The target is a DUF434 domain-containing protein from Youngiibacter.

Target sequence: METKPKRGFDRADRDDFTGSALLRLKAAREELKWLLDRGYSMDTAATFIGNHHSLTARQRNALKRSVSSTGDLQNRLKKLITPAEISGRKVLVDGFNIIITLETALSGSLLILCGDGVIRDLAGLRGTYHLIPQTDLAIMLILQSLESTGASSARIYLDSPVSNSGRLRQRILEISSSFQLPVEVILADDTDKMMEGNENIITGDSILLDSCISWINLTRDIIMGIEVDPFIADLSE

Starting minibinder sequence: DDEKEEKVRELYKEAAEFLKKRGYSEALASIVASYFDAFFDYDDDDDDDEYVERLVKNLKVLFKILRRR

All structures and binding effects here are computed predictions, and none has been measured.

## Mutant 1

Binder leucine 28 goes to glutamine and leucine 62 to lysine. Both leucines rest against target Met140, with Leu28 also meeting Ser178 and Leu62 meeting Leu137. The pair is predicted to fall behind the starting sequence, which remains the working design. The binder docks differently: Gln28 lies against target Phe48 and hydrogen-bonds to His52, while Lys62 finds no lasting partner. Polar side chains probably suit the original greasy patch poorly.

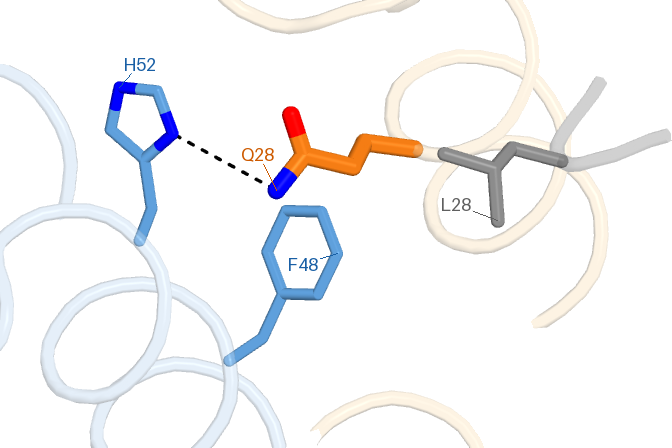
Leucine 28 to glutamine near target Phe48 and His52, with binders superimposed, the old side chain gray, the new one orange and target residues blue. Each close-up shows one of several predicted models, with close polar atoms joined by dashes; the text follows the consensus of the predictions, so the two can differ.

## Mutant 2

Binder glutamate 50, which grazes target Arg14, becomes arginine, and tyrosine 51, which lies along target Lys4, Pro5 and Lys6, becomes phenylalanine. Predicted binding weakens sharply, and no reliable placement emerges. Adding positive charge beside this basic stretch may be responsible, though the lost hydroxyl could also matter.

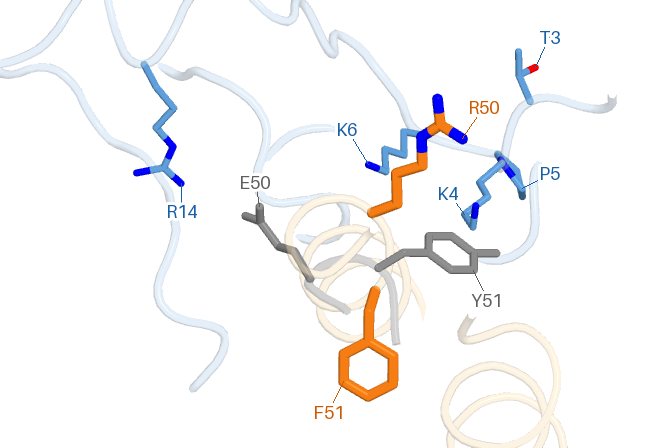
Glutamate 50 to arginine and tyrosine 51 to phenylalanine, overlaid near target Lys4, Pro5, Lys6 and Arg14.

## Mutant 3

Binder leucine 28, against target Met140 and Ser178, becomes alanine, and tyrosine 35, against target Pro133 and Leu137, becomes leucine. Computed binding is much lower, with the docking left uncertain. Shrinking both side chains plausibly strips too much nonpolar surface from the binder's second helix.

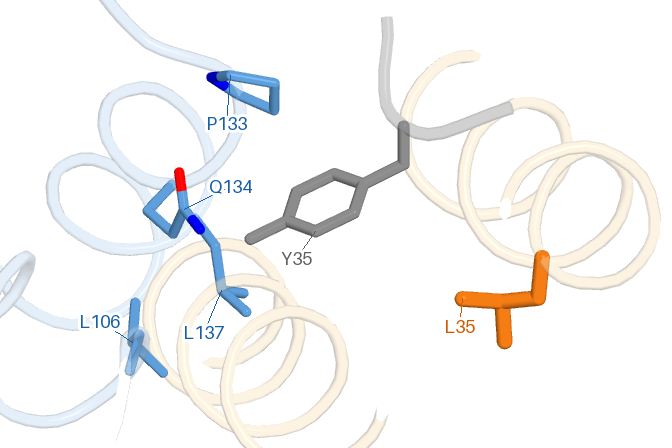
Tyrosine 35 to leucine, overlaid near target Leu106, Pro133, Gln134 and Leu137.

## Mutant 4

Binder leucine 66 goes to arginine and arginine 69 to tyrosine. Leu66 only brushes target Met140. Arg69 forms a salt bridge with target Glu147, hydrogen-bonds to Gln144 and the Ser178 backbone, and leans on Phe179. The variant is predicted to bind far worse and has no dependable binding mode. A charge near Met140 or a rigid ring at position 69 could each be the cause.

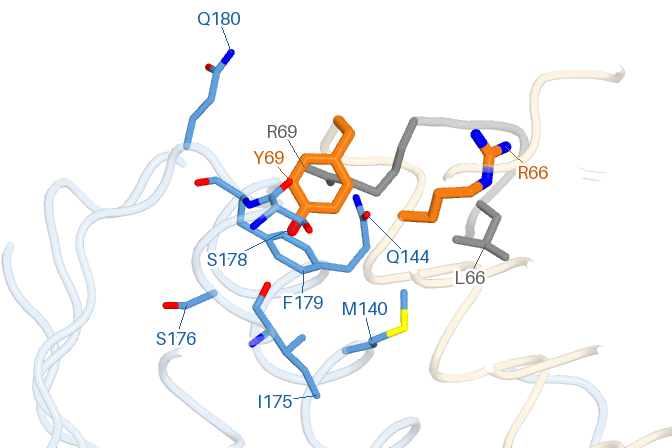
Leucine 66 to arginine and arginine 69 to tyrosine, overlaid near target Met140, Gln144, Ser178 and Phe179.

## Mutant 5

Binder lysine 64, salt-bridged to target Glu227, becomes glutamate. This should come out level with the working design, which is retained. Glu64 has no steady partner, so the bridge appears dispensable, as solvent-exposed ion pairs often are.

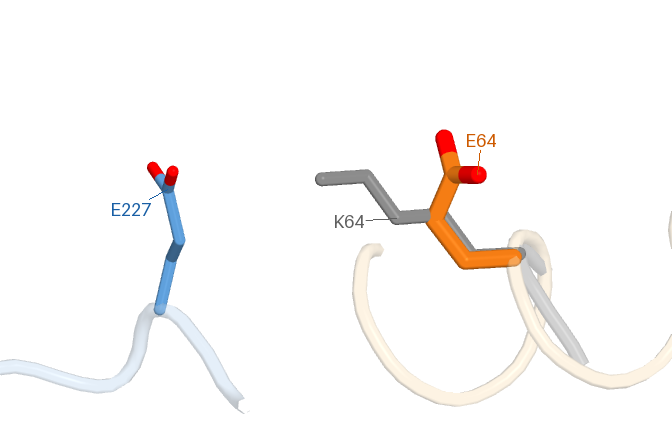
Lysine 64 to glutamate beside target Glu227.

## Mutant 6

Binder asparagine 58 becomes aspartate. The asparagine nestles against target Leu106 and Leu137 and hydrogen-bonds to the Leu106 backbone. Contact with the target should weaken greatly, and the model cannot place the binder with confidence. Aspartate has nearly the same shape, but it lacks the amide hydrogen-bond donor and would put a charge between leucines, both likely costs.

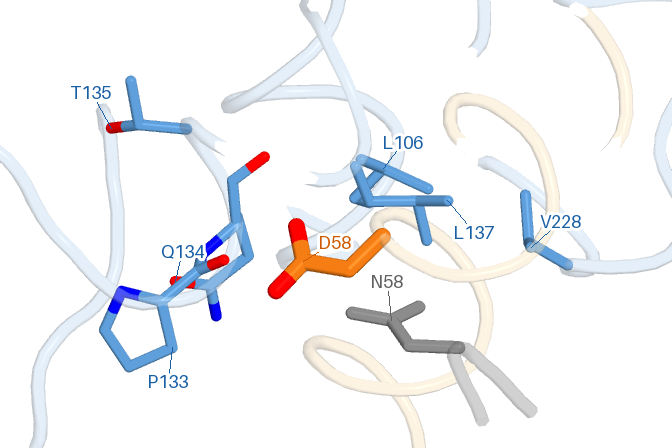
Asparagine 58 to aspartate, overlaid near target Leu106, Gln134 and Leu137.

## Mutant 7

Binder leucine 62, seated against target Leu137 and Met140, becomes aspartate. Predicted binding is lower. The binder shifts to another position, with Asp62 out of regular contact. Lysine here also accompanied a shift, suggesting that this patch rejects either charge.

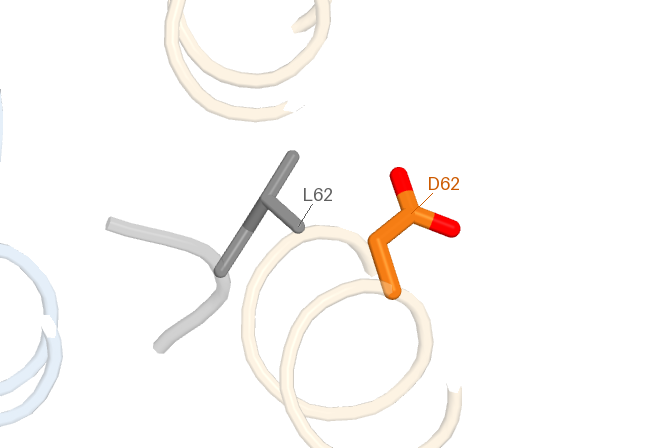
Leucine 62 to aspartate, with binders superimposed and no target residue near enough to draw.

## Mutant 8

Binder arginine 54 goes to alanine and asparagine 58 to glutamine. Arg54 lies over target Ser107 and Gly108 and hydrogen-bonds to the backbones of Val228 and Asp229, close to the like-charged Arg14. Asn58 sits at target Leu106 and Leu137. The variant is predicted to bind worse. Gln58 preserves the asparagine's contacts and adds a hydrogen bond to target Gln134, but Ala54 loses touch, and binder Asp46 and Asp48 lose their salt bridges to target Lys4 and Lys6. The space vacated at 54 is a plausible cause, although neither substitution is isolated.

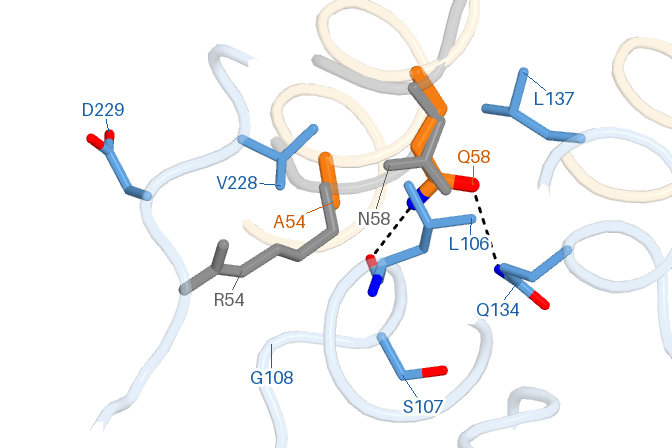
Arginine 54 to alanine and asparagine 58 to glutamine, near target Leu106, Ser107, Gln134, Val228 and Asp229.

## Mutant 9

Binder tyrosine 35, against target Pro133 and Leu137, becomes methionine. It should rank about even with the working design and is not carried forward. Met35 only skims those residues, so the ring seems nonessential in this setting.

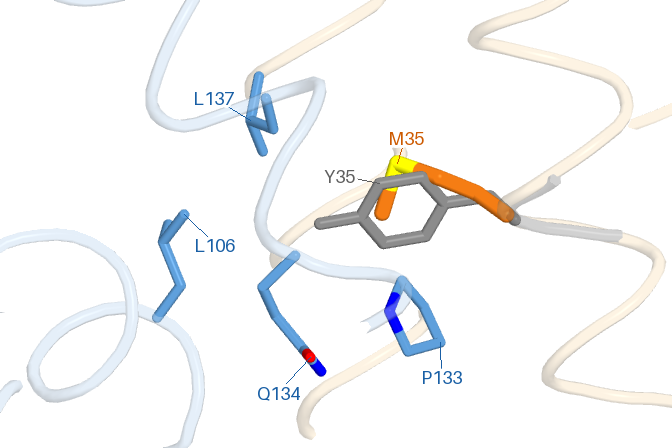
Tyrosine 35 to methionine near target Pro133 and Leu137.

## Mutant 10

Binder aspartate 48 becomes tryptophan and valine 61 becomes histidine. Asp48 touches target Lys4 and pairs with Lys6, while Val61 fits against target Leu137 and Ile226. Modelled binding weakens severely, leaving no trustworthy docking. The lost acid and the larger, more polar ring in a nonpolar niche may both contribute.

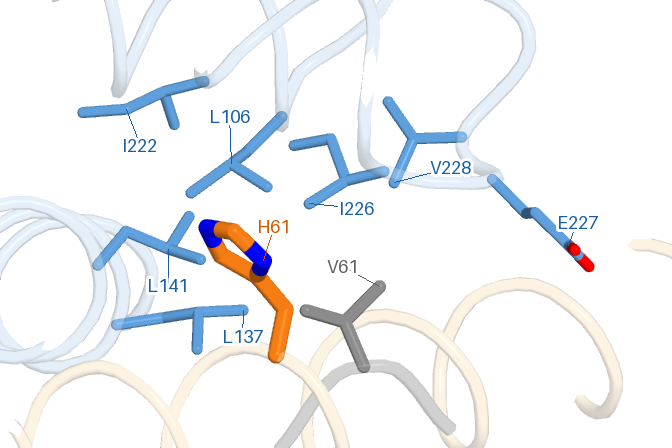
Valine 61 to histidine, overlaid near target Leu106, Leu137, Leu141 and Ile226.

## Mutant 11

Binder leucine 28, at target Met140 and Ser178, becomes phenylalanine. Arginine 54, over target Ser107 and Gly108 and near Arg14, becomes tyrosine. Predicted binding is higher, and this becomes the working design. Phe28 meets the same partners with a broader face. Tyr54 retains the backbone hydrogen bonds to target Val228 and Asp229, now also leans on Val228, and removes the like-charge pairing with Arg14. Better filling or less repulsion could explain the gain.

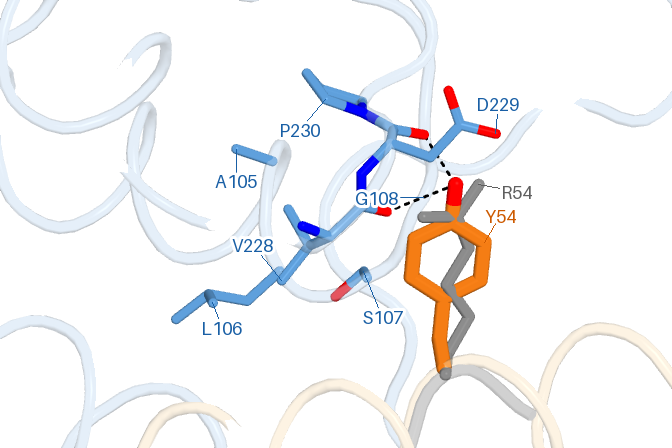
Arginine 54 to tyrosine near target Ser107, Gly108, Val228 and Asp229.

## Mutant 12

Binder alanine 27, which is only just within reach of target Arg171, Glu174, Ile175 and Ser178, becomes isoleucine. Tyrosine 54, at target Ser107, Gly108, Val228 and Asp229, becomes methionine. The variant is predicted to bind better, and both substitutions are kept. Ile27 takes over contact with target Ile175 from binder Ile31. Met54 gives up the backbone hydrogen bonds and settles against target Ser107 and Gln134. Binder Tyr35, Ala38 and Phe39 now meet target Gln134, Pro5 and Lys4, respectively. The gain may reflect this resettling, and it cannot be assigned to one substitution.

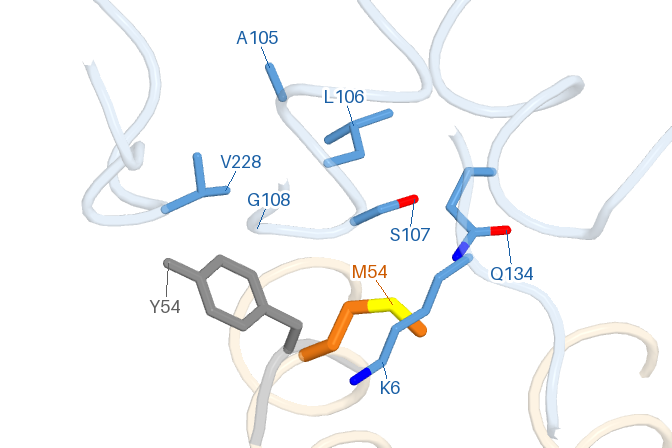
Tyrosine 54 to methionine near target Ser107, Gly108, Gln134 and Val228.

## Mutant 13

Binder arginine 69 becomes leucine. The arginine touches target Phe179 and makes polar bonds to Gln144, Glu147 and Ser178. This should come out ahead, and it becomes the working design. Leu69 retains only the Phe179 contact. A compact nonpolar group probably suits that ring, while exposed polar bonds from a flexible chain end may have been worth little.

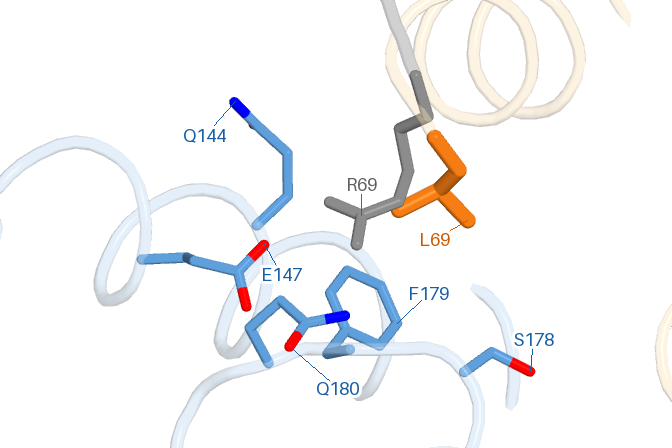
Arginine 69 to leucine near target Gln144, Glu147, Ser178 and Phe179.

## Mutant 14

Binder serine 34, against target Pro133, becomes tyrosine, and aspartate 41, with no regular target partner, becomes glutamate. Binding is expected to weaken greatly. Tyr34 reaches target Ile132 as well as Pro133, and Glu41 stays unengaged. Binder Tyr35, Ala38 and Phe39 lose their hold on target Gln134, Pro5 and Lys4, so the bulky ring may be levering the helix away.

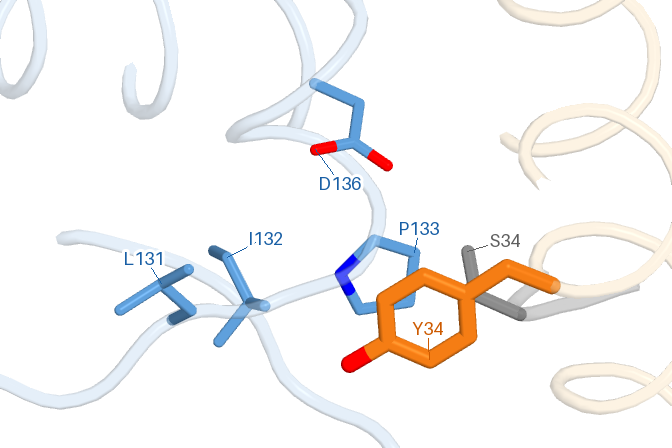
Serine 34 to tyrosine near target Ile132, Pro133 and Asp136.

## Mutant 15

Binder glutamate 14, in the first helix and without consistent target contact, becomes lysine. Computed binding is steady, and the working design stands. Lys14 also stays clear of the target, which likely explains why the charge reversal is tolerated.

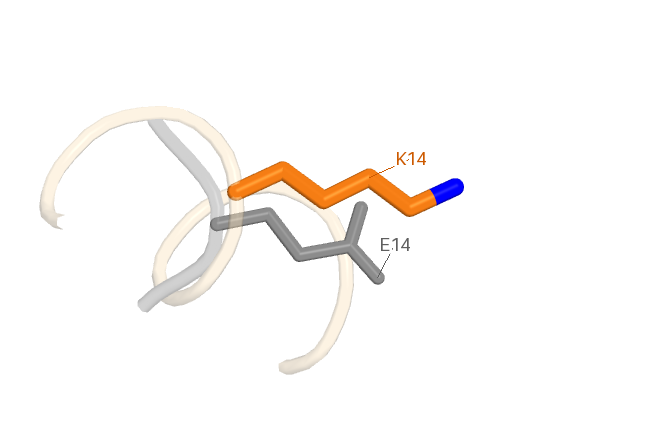
Glutamate 14 to lysine, with no target residue near enough to draw.

## Mutant 16

Binder serine 30, hydrogen-bonded to target Arg171, becomes glutamine. The variant is predicted to bind worse. Gln30 still bonds to Arg171, while the distant binder Asp47 loses its hydrogen bond to the target Lys4 backbone. The local contacts do not explain the decline.

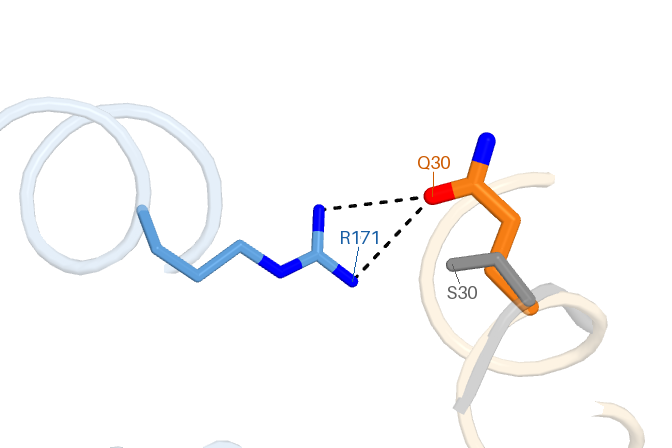
Serine 30 to glutamine beside target Arg171.

## Mutant 17

Binder isoleucine 65, against target Met140, Leu141 and Gln144, becomes valine. This should fall behind the working design. Val65 no longer reaches Leu141. Binder Phe28, Phe39 and Tyr42 lose target Met140, Lys4 and Glu2, respectively, although binder Ile31 and Ala38 regain target Ile175 and Pro133. Isoleucine's extra carbon probably helps seat the binder.

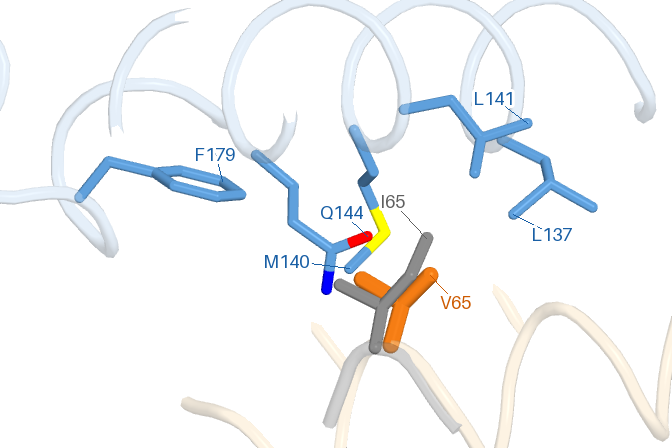
Isoleucine 65 to valine near target Met140, Leu141 and Gln144.

## Mutant 18

Binder serine 34, at target Pro133, becomes tyrosine, and tyrosine 35, at target Pro133 and Gln134, becomes methionine. Predicted binding weakens. Tyr34 lies against target Ile132 and Pro133 and hydrogen-bonds to the Leu131 backbone, while Met35 merely brushes Pro133. Binder Ala38 regains Pro133, but binder Asp44 and Asp47 lose their hydrogen bonds to target Lys4. Methionine alone was neutral in an earlier background and both Tyr34 mutants decline, so the new ring is the likelier cause.

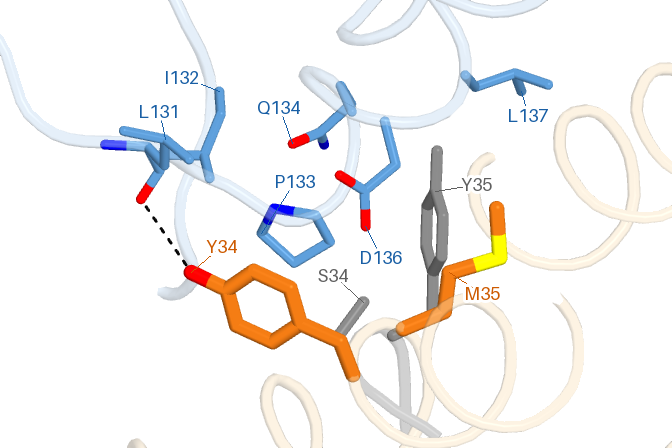
Serine 34 to tyrosine and tyrosine 35 to methionine, near target Leu131, Ile132, Pro133 and Gln134.

## The resulting design

Mutant 13 is the best overall, carrying Ile27, Phe28, Met54 and Leu69. It is predicted to bind far better than the starting design, with a confidently modelled interface.

Final sequence: DDEKEEKVRELYKEAAEFLKKRGYSEIFASIVASYFDAFFDYDDDDDDDEYVEMLVKNLKVLFKILRRL

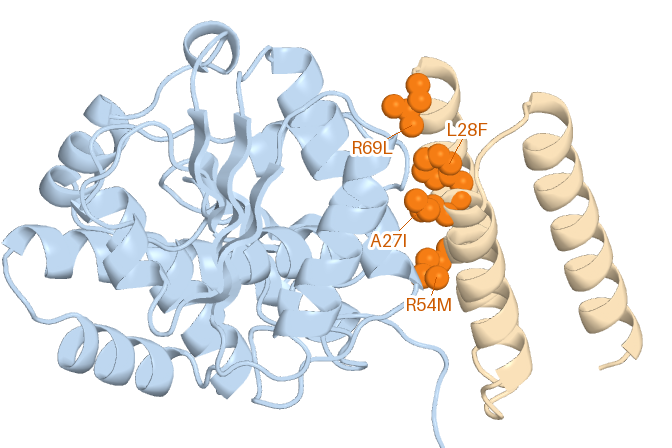
The final complex, with the target pale blue, the binder pale orange and side chains that differ from the start as orange spheres.

## What the predictions favor

The predictions favor nonpolar coverage of target Leu137, Met140 and Leu141 by binder Phe28, Val61, Leu62 and Ile65, extended by Leu69 against target Phe179. Beside this patch, binder position 58 appears to need a neutral amide for the target Leu106 backbone, with asparagine the best-supported choice.

At binder position 54, a sizeable uncharged side chain against target Ser107 is favored, though it is only tested alongside other substitutions. The same caution applies to Phe28 and to Ile27, which is not among the final model's firm contacts. Serine is preferred at binder positions 30 and 34, facing target Arg171 and Pro133. Binder Tyr42 and Tyr51 lie along the target's basic N-terminus, where Asp47, Asp48 and Glu50 supply complementary charge for target Lys4 and Lys6. Binder positions 14 and 64 tolerate charge reversal.

The predictions argue against charge at binder positions 58 and 62, a shorter side chain at 65, a bulky ring at 34 and, more tentatively, the loss of acids facing the target's N-terminal lysines.